Scientist: The target is a DUF5640 domain-containing protein from Dyadobacter, possibly just one domain of it. The site spans several strands and their neighbouring loops, and the binder is a 92-residue helical minibinder.

Target sequence: MKQILIILLGFFIISCSGNSQGDSVKNKYVGEWDKVKGKASTLTIYEENDGLFLKYSKGDKYPLKFEKEGNYYSAVTGFGATPLLIENNVLEINGTKYQKR

Starting binder: SMKAQVIDVTEKLIKALKKQADEADDGSEYDELVLIAQAALDDIKRTSGGLLEILQDNIRDLSKIISPEMPKNIQDYLKDLKKLAKAIDAAN

Co-folded model of the target and the binder:
Amino acid sequence: MKQILIILLGFFIISCSGNSQGDSVKNKYVGEWDKVKGKASTLTIYEENDGLFLKYSKGDKYPLKFEKEGNYYSAVTGFGATPLLIENNVLEINGTKYQKR
Amino acid sequence: SMKAQVIDVTEKLIKALKKQADEADDGSEYDELVLIAQAALDDIKRTSGGLLEILQDNIRDLSKIISPEMPKNIQDYLKDLKKLAKAIDAAN
């Protein structure tokens, strides 16, 4: 006669950090960004109401438009738009690279 | 063509602005000007219509930032864009 006593101690570690796809993309952009090359130049990307905005130091703000096909934001300047591309936490705008603080 | 002239002046302006962005102690105004001018250039190259509206909007935004303290060539390129806008408007 074999008696099997099985005590199962189950603790489930539940990660409760739920992010929507849109929140994850926004979080990559939001912050203060310093120009990587030489001379100091800064810009800020921030959330206001339901949108993102880009603002250069002492400059105007520009609304960002989500480009669904490529999953990135562009800065809207009148009739035009400029891609804001992030790769490996480096932001690139028209060939200029920025690092988040 | 008038479109070709607008493109040429805008490309020269962007080149001059990028040079100043690299040389200035704080290049943020020049980086902002590149953002404005490059977006307008890309839109002009992509579209077959609305040249005057795009050019006038670009001039307005550039004029808010370009100042008398900036290099003369940058100021002169803005003046050239204004002259082109007047010529296009008169031809329409």

How do they meet?

Colleague: All structures and binding effects here are predictions from computer models, not measurements. The binder's second helix lies across target Tyr56, Tyr62, Thr77 and Thr82. Binder aspartates pair with target Lys35 and Lys39, and the second and third helices meet target Phe79.

Scientist: What happens with D31L in the second helix, plus D61E in the third?

Colleague: Predicted affinity rises, making this the best design so far. Binder Asp31 had a salt bridge to target Lys35, a hydrogen bond to Ser41 and contact with Tyr56. Leucine instead rests against Lys35, Tyr56 and Thr96, while binder Asp22 takes over the salt bridge. Position 61 makes no lasting contact, so nonpolar packing at 31 is the likelier cause, though the mutations came together.

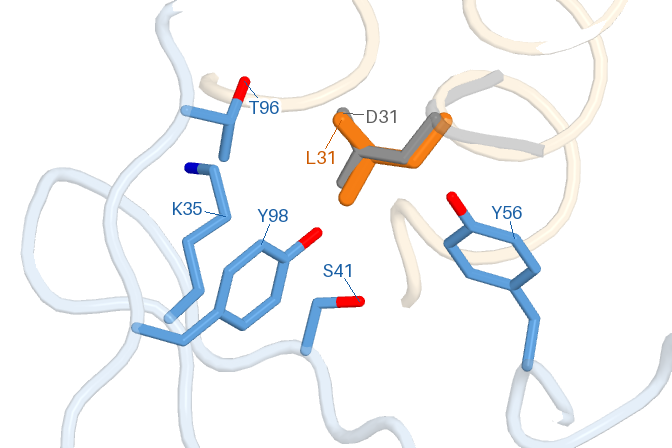
D31L beside target Lys35, Ser41, Tyr56, Thr96 and Tyr98, with the old side chain gray, the new one orange and target residues blue. Throughout, dashed lines are the polar contacts of just the one model drawn; the text follows the consensus of the predictions, so the two can differ.

Scientist: On that design, what about A21D in the first helix with A40I in the second?

Colleague: A large predicted loss. Binder Ala21 grazed target Lys35, and binder Ala40 sat against Phe79. This candidate has no reliable binding arrangement. Either replacement might be too bulky.

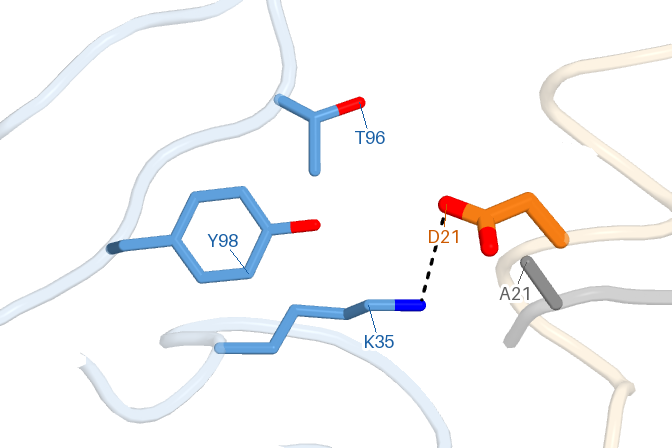
A21D with target Lys35, Thr96 and Tyr98.

Scientist: And L35R with A39D, both in the second helix?

Colleague: Predicted affinity falls sharply. Binder Leu35 lay against target Tyr62, Thr77 and Thr82, and Ala39 against Thr77 and Phe79. No convincing complex emerges, plausibly because burying charges there is costly.

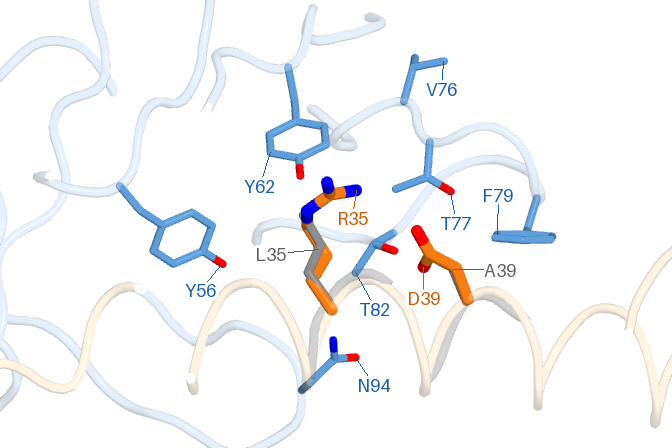
L35R and A39D laid onto the earlier pose, with target Tyr56, Tyr62, Thr77, Phe79 and Thr82.

Scientist: What does L31S do?

Colleague: It brings a large predicted loss. Serine keeps target Tyr56 but loses Lys35 and Thr96, and binder Ala39 and Ala40 slip off Phe79. It offers neither leucine's nonpolar bulk nor aspartate's charge, which may explain the drop.

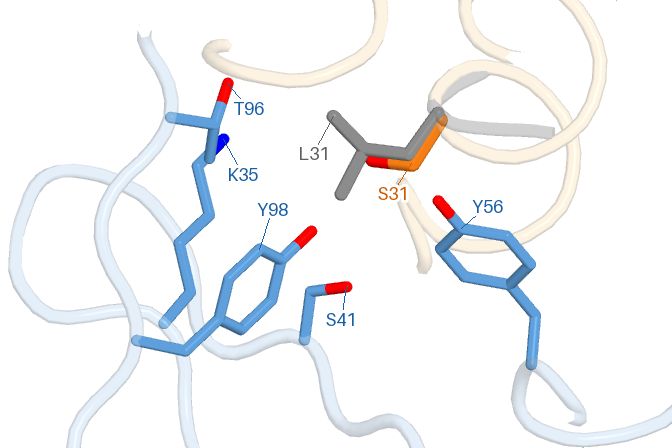
L31S with target Lys35, Ser41, Tyr56, Thr96 and Tyr98.

Scientist: Suppose D22E in the first helix is paired with I54L in the third?

Colleague: Predicted affinity falls. Glutamate keeps the salt bridge to target Lys35, but the backbone hydrogen bond to Lys39 goes. Leu54 only brushes target Phe79, where isoleucine packed, and binder Arg46 loses its hydrogen bond to that residue's backbone. Either change of shape could be responsible.

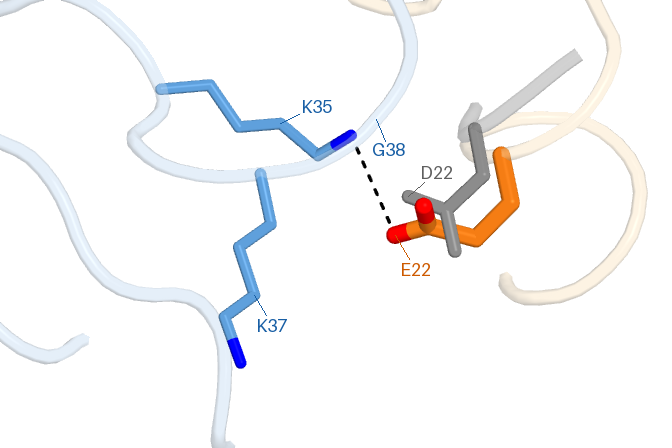
D22E with target Lys35, Lys37 and Gly38.

Scientist: How about E23D, also in the first helix?

Colleague: That is a predicted loss. Both side chains only skim target Lys39, so the contacts don't explain it. Aspartate's lower helix propensity might contribute.

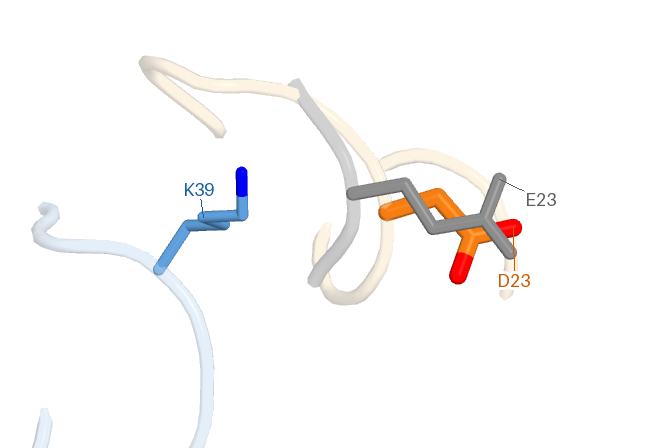
E23D with target Lys39.

Scientist: And E32M with L35T, along the second helix?

Colleague: The predicted loss is large. Binder Glu32 lay against target Tyr56 and Tyr62, hydrogen-bonding to Tyr62 and the Asp60 backbone. Methionine is poorly suited to those bonds, and threonine has less nonpolar surface than leucine. The models find no dependable fit, and the two effects can't be separated.

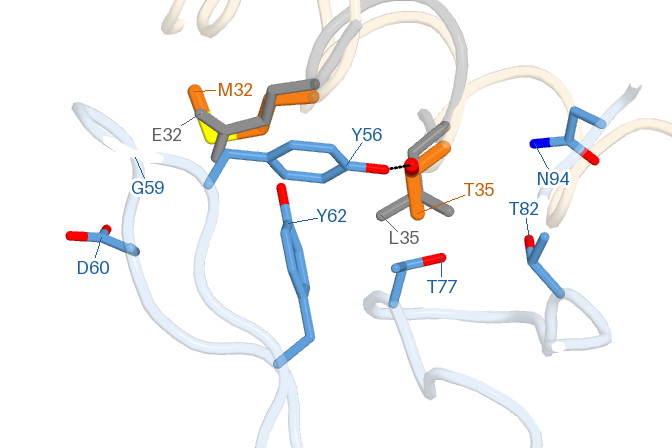
E32M and L35T with target Tyr56, Gly59, Asp60, Tyr62, Thr77 and Thr82.

Scientist: What about reversing a charge with D22K?

Colleague: Predicted affinity falls steeply. The salt bridge to target Lys35 and the backbone bond to Lys39 both vanish, and binder Leu31 loses Lys35 too. The target's lysines probably repel another positive charge.

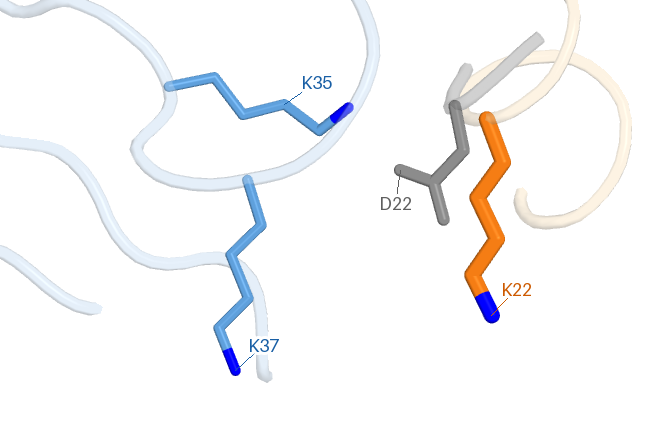
D22K with target Lys35 and Lys37.

Scientist: How do A21Q and A40L fare together?

Colleague: They give a large predicted loss. The alanines near target Lys35 and Phe79 are both enlarged again, and the binder's placement becomes uncertain. Crowding is plausible at either position.

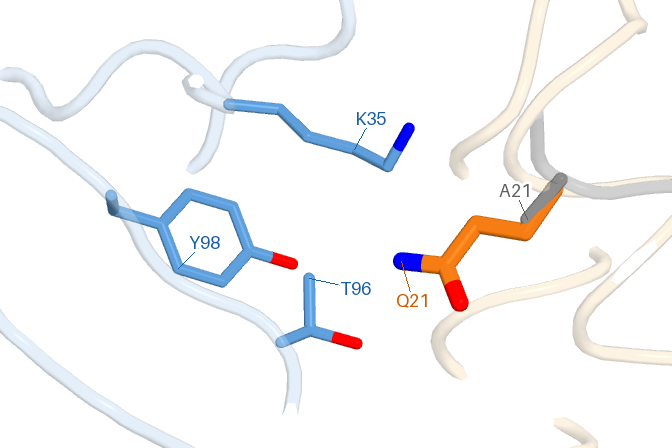
A21Q laid onto the earlier pose, with target Lys35, Thr96 and Tyr98.

Scientist: What about K19V in the first helix with P68D in a loop?

Colleague: A predicted gain, and both carry forward into the best design so far. Neither position holds a steady target contact before or after. The backbone of binder Gly27 gains a hydrogen bond to target Ser41, so the effect may be indirect, and neither mutation can be credited alone.

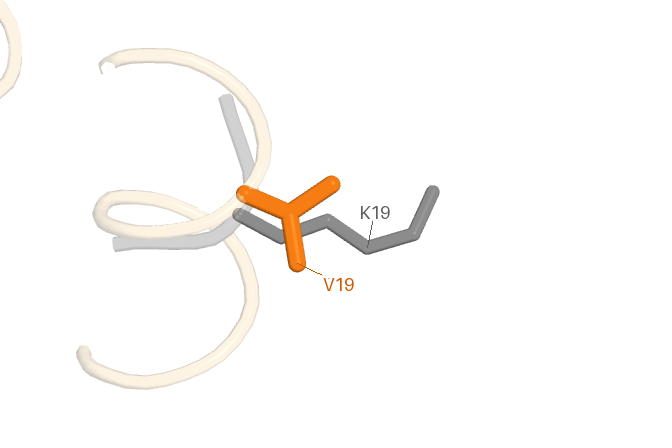
K19V, with no target residue close enough to draw.

Scientist: Then E32Y with A40V?

Colleague: Predicted affinity falls a long way, and no trustworthy pose remains. Tyrosine may not reproduce binder Glu32's hydrogen bonds to target Tyr62 and the Asp60 backbone, while valine may crowd Phe79. Position 40 has never changed alone, so its role stays uncertain.

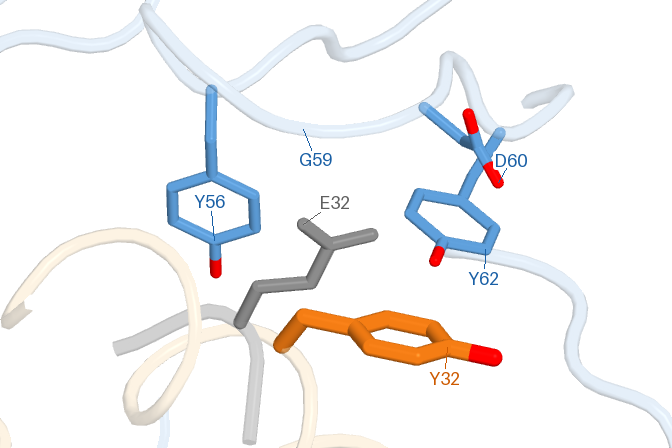
E32Y with target Tyr56, Gly59, Asp60 and Tyr62.

Scientist: What does Q38V do in the second helix?

Colleague: Alone, it causes a large predicted loss. Binder Gln38 rested against target Asn94, and with valine the binding arrangement is unresolved. A short, branched side chain may suit both that polar neighbour and the helix less well.

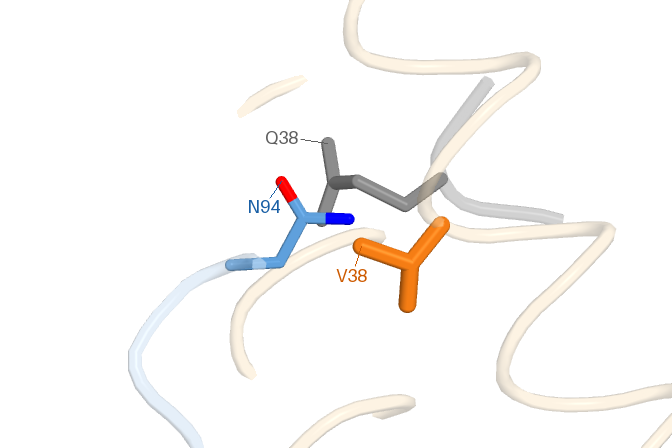
Q38V with target Asn94.

Scientist: And V34T, one turn earlier?

Colleague: Predicted affinity falls. Both residues hardly reach target Asn94, so local contacts explain little. Elsewhere, some contacts form, but the binder's backbone bonds to target Lys39 and Ser41 disappear, suggesting a shift in seating.

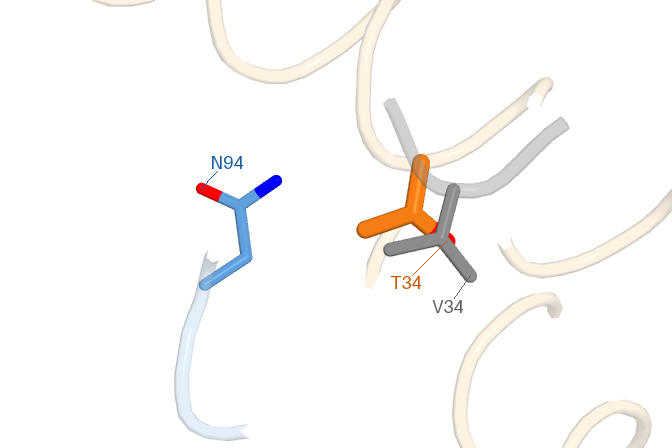
V34T with target Asn94.

Scientist: Further along that helix, what about D43L?

Colleague: Predicted affinity rises, and this becomes the best design so far. Both residues lie against target Phe79. The partner is unchanged, but leucine probably complements an aromatic ring better than a carboxylate, which prefers water.

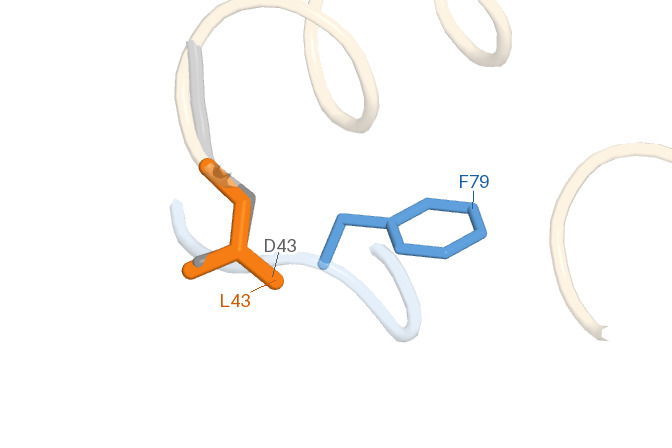
D43L with target Phe79.

Scientist: What happens with L35N?

Colleague: There is a large predicted loss. Asparagine hydrogen-bonds to target Tyr56 and Asn94 and stays on Thr82, but gives up leucine's packing against Tyr62 and Thr77. The backbone bonds to target Lys39 and Ser41 go too. New polar bonds apparently cannot replace the nonpolar fit.

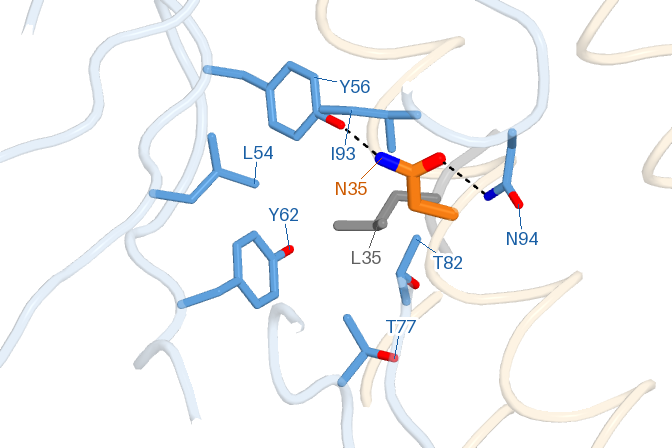
L35N with target Tyr56, Tyr62, Thr77, Thr82 and Asn94.

Scientist: And L43N?

Colleague: Predicted affinity falls. Asparagine trades packing on target Phe79 for a hydrogen bond to its backbone, and the bonds to Lys39 and Ser41 are again lost. Covering the ring seems to matter more.

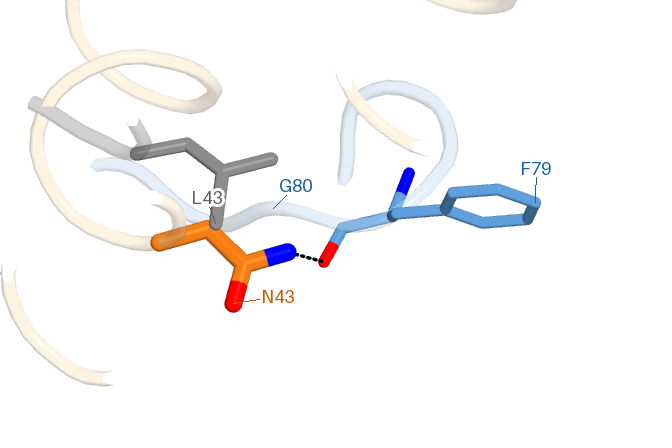
L43N with target Phe79 and Gly80.

Scientist: What about A21R, in the first helix?

Colleague: The result is a large predicted loss. Alanine lightly touched target Lys35, Lys39 and Ser41. Arginine hydrogen-bonds to Thr96, but binder Asp22 loses its salt bridge to Lys35, and both backbone bonds go. Bulk here probably displaces the helix, which would also fit the aspartate and glutamine candidates.

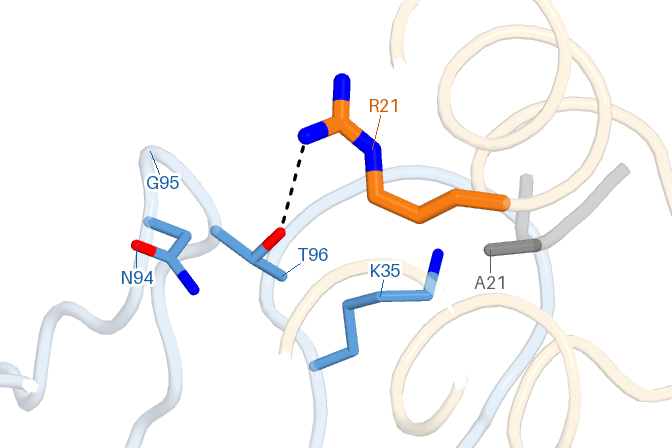
A21R with target Lys35, Asn94, Gly95 and Thr96.

Scientist: And L43Q?

Colleague: A predicted loss. Glutamine only grazes target Phe79 and Gly80, and the same backbone bonds disappear. With aspartate and asparagine also trailing leucine, this position appears to prefer a nonpolar side chain.

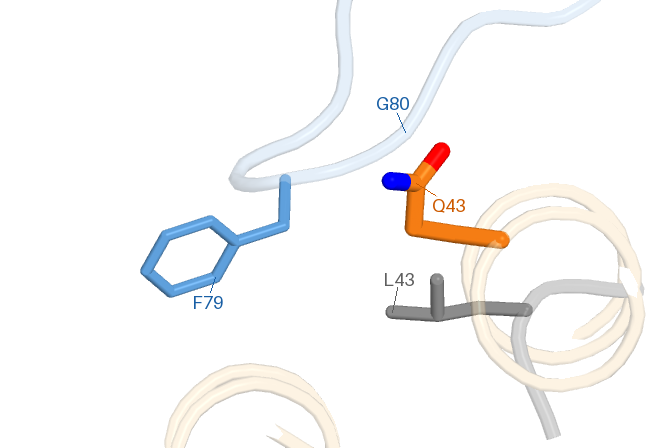
L43Q with target Phe79 and Gly80.

Scientist: Which design comes out best overall?

Colleague: The one carrying K19V, D31L, D43L, D61E and P68D. It shows a large predicted gain over the start and a confidently modelled interface.

Final binder: SMKAQVIDVTEKLIKALKVQADEADDGSEYLELVLIAQAALDLIKRTSGGLLEILQDNIRELSKIISDEMPKNIQDYLKDLKKLAKAIDAAN

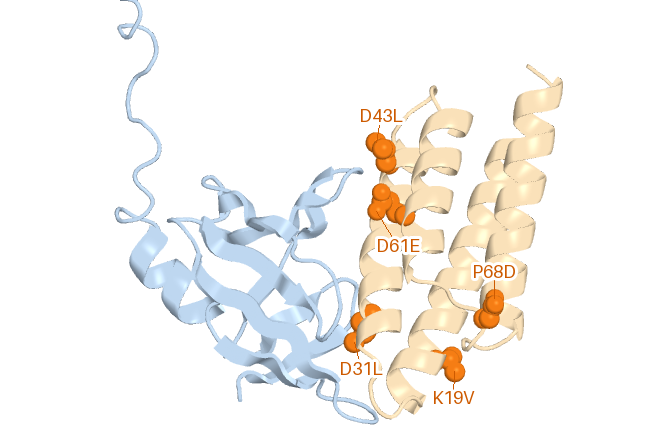
The final complex, with the target pale blue, the binder pale orange and side chains that differ from the start as orange spheres.

Scientist: So what does this target want from a binder?

Colleague: The predictions favor three leucines along the second helix: Leu31 against target Lys35, Tyr56, Thr96 and Tyr98; Leu35 against Tyr62, Thr77 and Thr82; and Leu43 against Phe79. Around them, they favor acidic binder Asp22 facing target Lys35, Gln38 beside Asn94, and a small residue at binder position 21.

Keeping binder Glu32 for its hydrogen bonds, and Ala39, Ala40 and Ile54 around target Phe79, also looks sensible, though those positions changed only in pairs. The predictions argue against a positive charge at binder position 22, bulk at 21, and polar replacements for the three leucines, even ones that add hydrogen bonds.